Q: The target is a putative ubiquitin-like superfamily protein from Asteraceae, possibly just one domain of it, with this sequence: MTLRSLVASHVKRERPEINVKVMSQLDELDQYFRVRCDEPLQQLMIRWSVRANIEDYRTCRFLYDGKRVTDRQTPNEVGMEDGDSIDAFTELMGA

The binder is a nanobody of 123 residues, starting as: QVQLQESGGGLVQPGGSLRLSCAASGDIFDILLMGWYRQAPGHQRELVAVKFDDDTEYYTESVKGRFTISRDNARKMVYLQMNSLKPEDTAVYYCNAYVYDDGSSPSSYYLYWGQGTQVTVSS

Here is the predicted structure of the unmutated complex.
């Protein structure tokens, strides 16, 4: 494998988009979003919150494979793959 | 700091039109979205329309075909053209935006709200 081949492979991984399904107790229909693997999940959370009629996504919890993910983490950092799911939950007041 | 200022509200008869404007000012690096929400007395605030920086738009069902959102990115403005107004459109209308105001670190968009402008549709 040449150096040029390694560089090209690295650049492609940094750009790919994946489809992520957001599953929610608020909506029985799951929603899909295209996200870049190297971008923070914040944009996904914002776009989902708009469709869910939630004013501020920060009032929600988001889980991937049962573990909380933050709005600053990227799909690459949490190991997400195309077609994977995120569970979205509203926070309970006082909990 | 970032500020949002709405204008254009008022009293209008059923079937009439109004155009709302909102200007964003302050330390702004990028605006992911600008949008309009409304709150009627005794109701929770609800989404009306949103426009993202990639021109993706979203409207609540009750305003589709009657309301049009638009943005002027150079002036950091968002507009809501409201046509065929109905009494049920009566509410305080709020502008909001997700704004990135820091360009040097792993960055986050923060949510800002305007103070609101009253729209009243009555004979």

How does it sit on the target?

A: All structures and outcomes here come from computation, not measurement. Numbering is sequential along each chain. The nanobody's Leu32 in CDR1, Val50, Phe52 and Tyr58 in CDR2, and Tyr98 in CDR3 lie against a helical stretch of the target from Gln43 to Arg51. Asp54 in CDR2 forms a salt bridge with target Arg47, and CDR3 also reaches target Gln42 and Asp56 to Arg58. Framework residues Tyr37, Arg45 and Trp113 surround target Glu55. Each nanobody mutant is compared with the reference, meaning the best design so far, initially this one.

Q: What does Pro106Arg + Ser107Met do in CDR3? Pro106 grazes target Arg72, and Ser107 has no steady contact.

A: The predicted effect is negative, so the reference stays. Both new residues make backbone hydrogen bonds to target Arg72. These may not repay the loss of proline's stiffness in the loop.

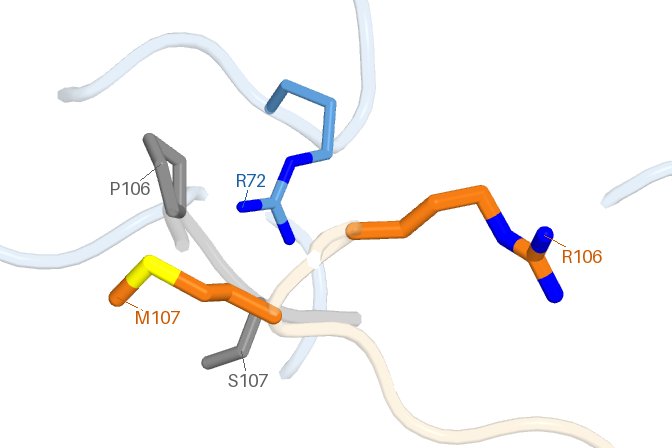
Pro106Arg and Ser107Met beside target Arg72, with old side chains gray, new ones orange and target residues blue. Here and below, any dashes link polar atoms that lie close in one sampled model; the text goes by what most predictions agree on, which may be fewer bonds.

Q: And Leu32Ala + Phe52Ile? Leu32 rests on target Gln43 and Ile46, Phe52 on target Arg47 and Val50.

A: This is predicted to destabilize the complex severely, and no reliable pose emerges. Both side chains shrink, which probably removes nonpolar cover from the helix.

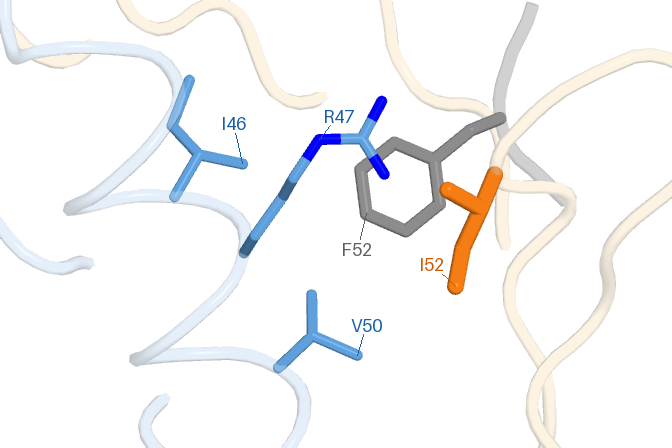
Phe52Ile, overlaid on the reference pose, with target Ile46, Arg47 and Val50.

Q: Leu32Glu + Ser108Gly changes the same leucine, plus a CDR3 serine that hydrogen-bonds to target Gln42. What happens?

A: The pair is predicted to be very harmful, leaving the nanobody's placement uncertain. A charge against target Ile46 is likely costly, and glycine has no hydroxyl to offer.

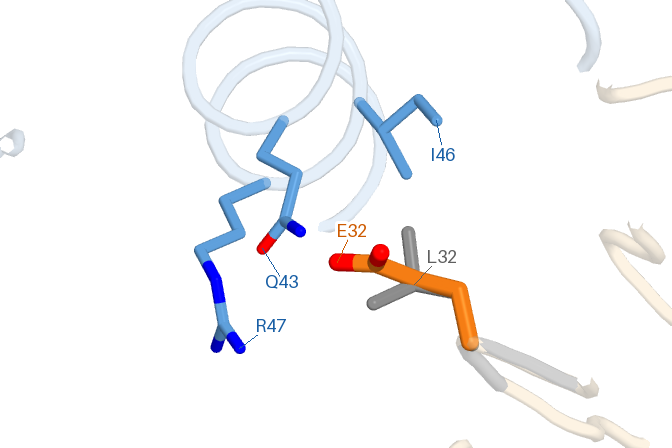
Leu32Glu, overlaid on the reference pose, with target Gln43, Ile46 and Arg47.

Q: What about Phe52Arg + Leu111Lys? Phe52 covers target Arg47 and Val50, while Leu111 in CDR3 leans on target Asp56.

A: The predicted effect is strongly negative, with no dependable pose. An arginine at 52 could repel target Arg47, though the lysine may contribute too.

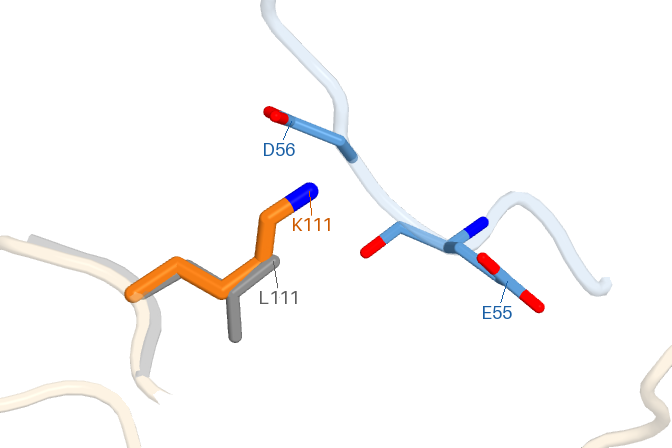
Leu111Lys, overlaid on the reference pose, near target Glu55 and Asp56.

Q: How does Leu32Ala + Tyr98Glu fare? Both original residues touch target Ile46, and Tyr98 also meets target Tyr57.

A: It is predicted to destabilize the complex greatly, and the pose is unresolved. Target Ile46 would lose two nonpolar neighbors, and the glutamate would probably lie near the target's acidic Glu55 and Asp56.

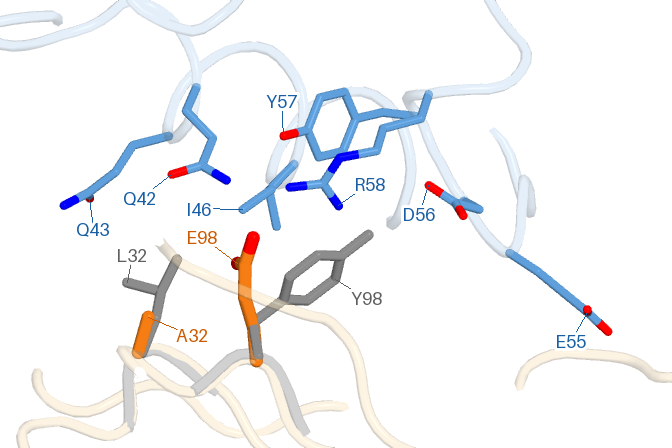
Leu32Ala and Tyr98Glu, overlaid on the reference pose, with target Gln43, Ile46, Glu55, Asp56 and Tyr57.

Q: Phe52Tyr + Thr56Leu is in CDR2, where Phe52 contacts target Arg47 and Val50, and Thr56 only brushes that arginine. What follows?

A: The mutant is predicted to be very harmful. Tyr52 stays against target Arg47 and hydrogen-bonds to its backbone, but leaves target Val50, while Leu56 has no lasting contact. The nanobody shifts, gaining a few contacts elsewhere but pulling Tyr37 and Arg45 off target Glu55, salt bridge included. Accommodating the hydroxyl may drive that shift.

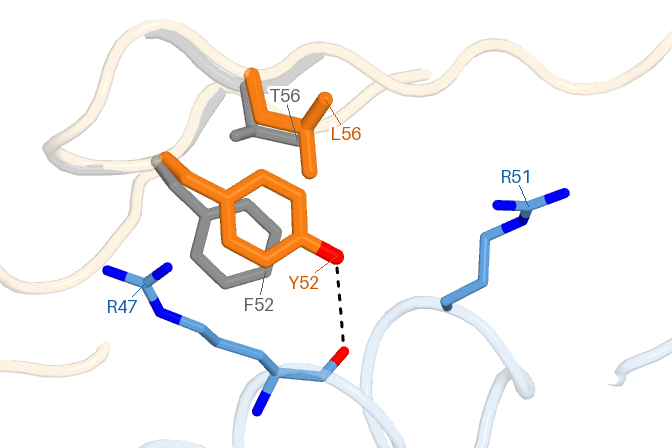
Phe52Tyr and Thr56Leu near target Arg47 and Arg51, with the old binder overlaid on the new pose.

Q: And Leu32Phe + Tyr98Trp? Leu32 lies on target Gln43 and Ile46, Tyr98 on target Ile46 and Tyr57.

A: This is predicted to stabilize the complex, and it becomes the reference. Both positions keep their partners, with Phe32 adding target Arg47 and Trp98 adding target Asp56. Arg45 loses its packing against target Glu55 but keeps the salt bridge. Broader rings probably cover the surface around target Ile46 more fully, although neither mutation can be credited alone.

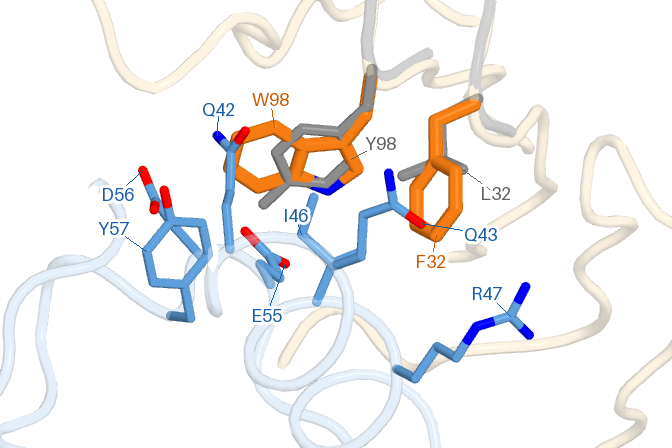
Leu32Phe and Tyr98Trp with target Gln43, Ile46, Arg47, Asp56 and Tyr57.

Q: What does Val50Asn + Tyr110Asn do? The nanobody's Val50 meets the target's own Val50, and Tyr110 in CDR3 skims target Arg58.

A: It is predicted to be harmless but no gain, so it is not kept. Asn50 still touches target Val50, perhaps because it is close to valine in size, and Asn110 has no stable partner. Tyr109 picks up target Gln43, while framework Leu47 loses a backbone hydrogen bond to target Asn53.

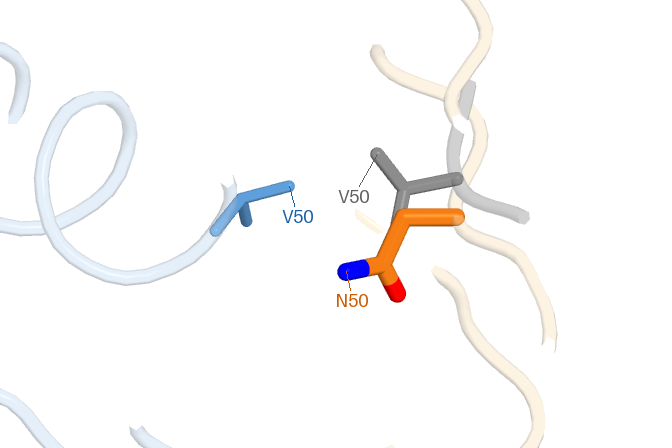
Val50Asn against target Val50.

Q: What about Val50Ala + Leu111Lys, at the contacts with target Val50 and Asp56 respectively?

A: The predicted effect is large and negative. Ala50 no longer holds target Val50. Lys111 forms a salt bridge with target Asp56, but the pose moves and Trp98 loses that same aspartate. An exposed ion pair apparently cannot replace the lost packing.

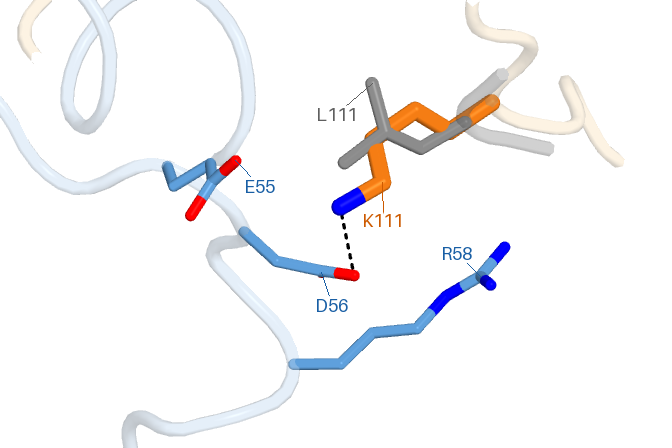
Leu111Lys with target Glu55, Asp56 and Arg58.

Q: Asp54Glu + Pro106Trp alters the salt bridge partner of target Arg47 and the proline near target Arg72. How does it come out?

A: It is predicted to destabilize the complex sharply. Glu54 keeps the charge yet makes no steady contact, suggesting that the bridge depends on aspartate's shorter reach. Trp106 makes a backbone hydrogen bond to target Arg72, as Arg106 does, again without an overall gain.

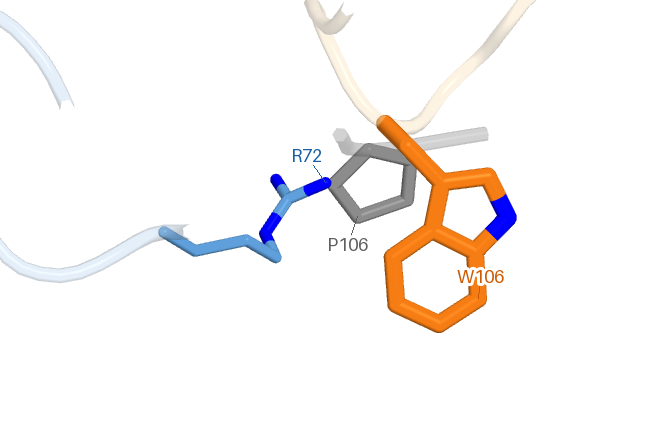
Pro106Trp beside target Arg72.

Q: And Trp98Glu + Tyr109Gln in CDR3? Trp98 spans target Ile46, Asp56 and Tyr57; Tyr109 lies against target Gln42 and makes a backbone hydrogen bond to it.

A: These mutations are predicted to be very harmful, and no trustworthy pose results. Two aromatic surfaces disappear, and an acid again probably lands near the target's acidic loop.

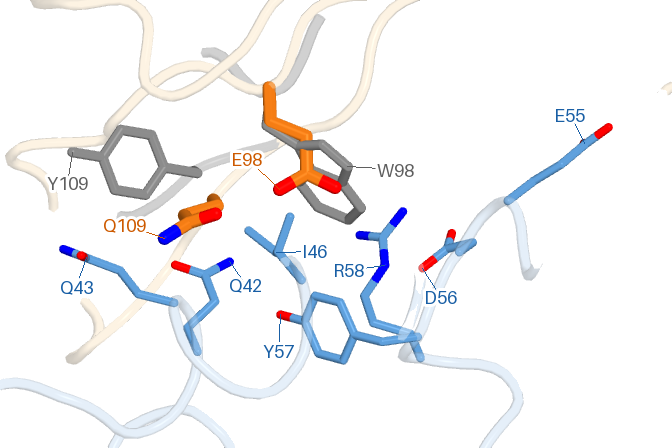
Trp98Glu and Tyr109Gln, overlaid on the reference pose, with target Gln42, Ile46, Asp56 and Tyr57.

Q: What happens with Ser108Val + Tyr109Arg? In this reference Ser108 only grazes target Gln42, which Tyr109 contacts closely.

A: The predicted effect is strongly negative, with the binding mode left unclear. Arginine may replace the ring poorly on a face already rich in arginines, and valine's branching could strain the loop.

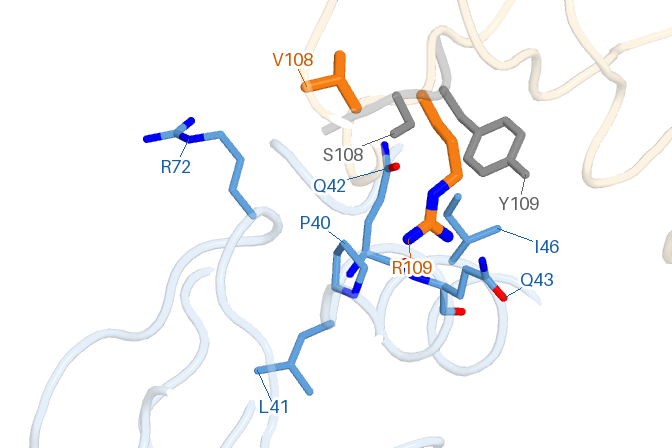
Ser108Val and Tyr109Arg, overlaid on the reference pose, with target Pro40, Gln42, Gln43 and Arg72.

Q: How about Val50Phe + Pro106Ala? The valine sits on target Val50, and the proline lightly touches target Arg72.

A: This mutant is predicted to be harmful. Phe50, though larger, hardly reaches target Val50, and Ala106 has no consistent contact. With alanine and asparagine also considered, position 50 seems to prefer a medium size, though losing the proline could explain this result too.

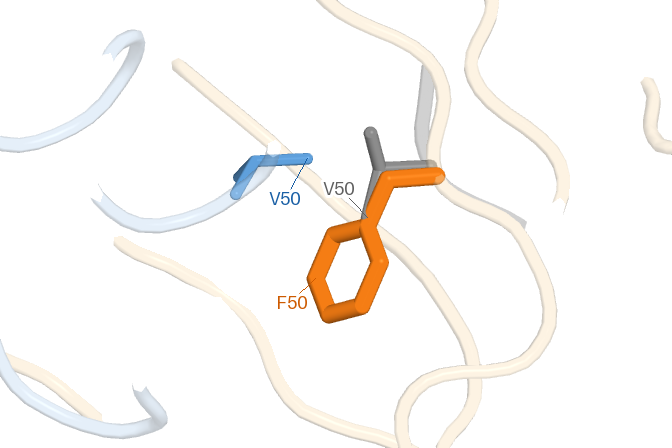
Val50Phe beside target Val50.

Q: And Leu33Asp + Tyr109Phe? Leu33 in CDR1 brushes target Ile46 and Val50, while Tyr109 rests on target Gln42.

A: They are predicted to destabilize the complex heavily, and the nanobody finds no convincing position. Phenylalanine keeps the ring, so a charge beside two nonpolar target residues is the likelier cause, but the missing hydroxyl may matter.

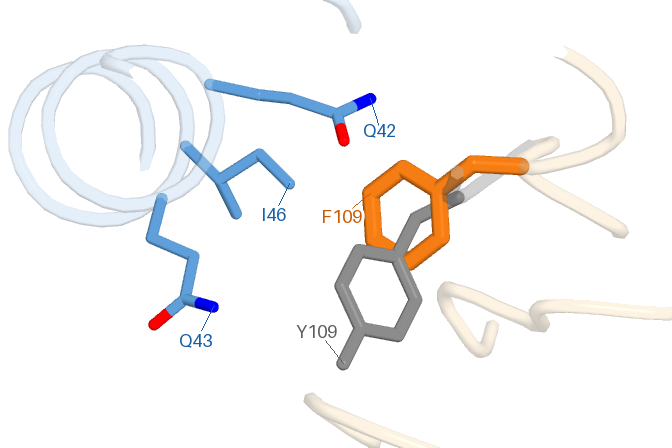
Tyr109Phe, overlaid on the reference pose, with target Gln42, Gln43 and Ile46.

Q: What does Phe29Leu + Ser108Leu do? Phe29 in CDR1 has no steady contact, and Ser108 just reaches target Gln42.

A: The pair is predicted to be helpful and becomes the new reference. Leu108 nestles against target Pro40, Gln42 and Arg72, and Tyr109 gains target Gln43. Leu29 remains off the interface. The added packing plausibly explains the gain, though an indirect contribution from Leu29 cannot be excluded.

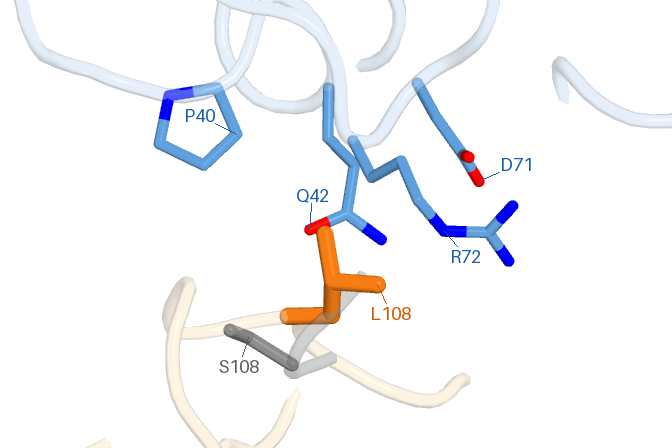
Ser108Leu among target Pro40, Gln42, Asp71 and Arg72.

Q: What about Asp54Trp + Trp98Met? Asp54 pairs with target Arg47, and Trp98 covers target Ile46, Asp56 and Tyr57.

A: The predicted effect is severely negative, and the pose is unreliable. Tryptophan cannot form the salt bridge, and methionine, although nonpolar, probably cannot stand in for a broad ring.

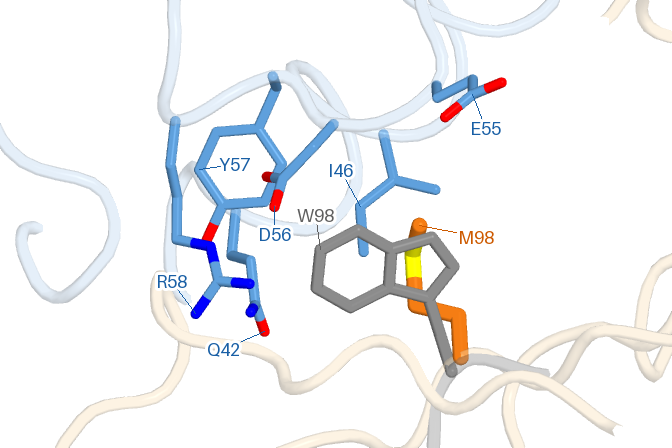
Trp98Met, overlaid on the reference pose, with target Ile46, Asp56 and Tyr57.

Q: And Phe32Tyr + Leu33Glu? Phe32 lies across target Gln43, Ile46 and Arg47, with Leu33 at the edge of target Ile46 and Val50.

A: This is predicted to be very harmful, with no well-defined pose. Like Leu33Asp, it brings an acid to the nonpolar patch, which may be the shared problem; the tyrosine's role cannot be separated.

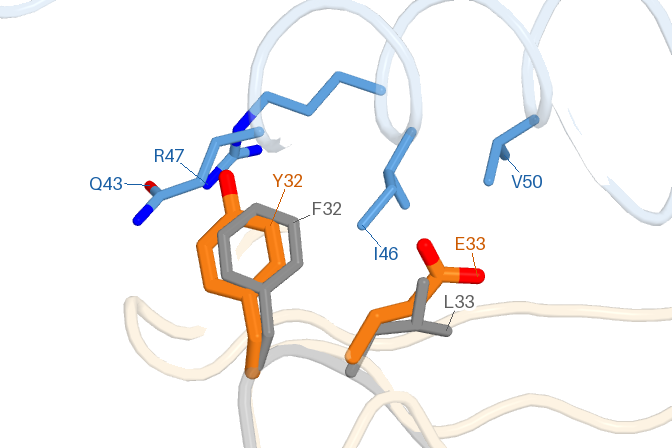
Phe32Tyr and Leu33Glu, overlaid on the reference pose, with target Gln43, Ile46, Arg47 and Val50.

Q: Which design is best overall?

A: The one carrying Phe29Leu + Leu32Phe + Tyr98Trp + Ser108Leu. It is predicted to stabilize the complex greatly relative to the start, and its modelled interface is confident. Its sequence is: QVQLQESGGGLVQPGGSLRLSCAASGDILDIFLMGWYRQAPGHQRELVAVKFDDDTEYYTESVKGRFTISRDNARKMVYLQMNSLKPEDTAVYYCNAWVYDDGSSPSLYYLYWGQGTQVTVSS

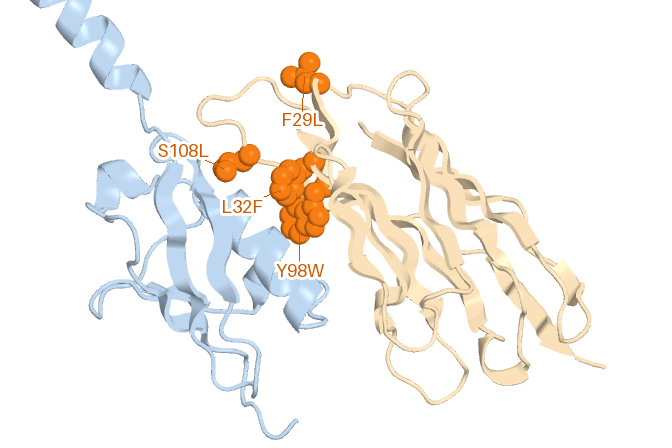
The whole final complex, with the target pale blue, the nanobody pale orange and side chains that differ from the start as orange spheres.

Q: What does this target want from a binder?

A: The predictions favor nonpolar cover around target Ile46 and Val50: Phe32, Phe52, Trp98 and Tyr58 on the nanobody, with a medium-sized residue at 50. Around target Pro40, Gln42 and Arg72 they favor Pro106, Leu108 and Tyr109. At the edges they keep the short acid Asp54 for target Arg47, Leu111 on target Asp56, and Tyr37, Arg45 and Trp113 around target Glu55.

Because the mutations come in pairs, individual preferences remain inferences. The predictions disfavor acids at nanobody positions 32, 33 and 98, smaller side chains at 32 and 98, lysine at 111, and replacing Phe52, Asp54, Pro106 or Tyr109. They also disfavor gaining a hydrogen bond or salt bridge at the expense of existing packing.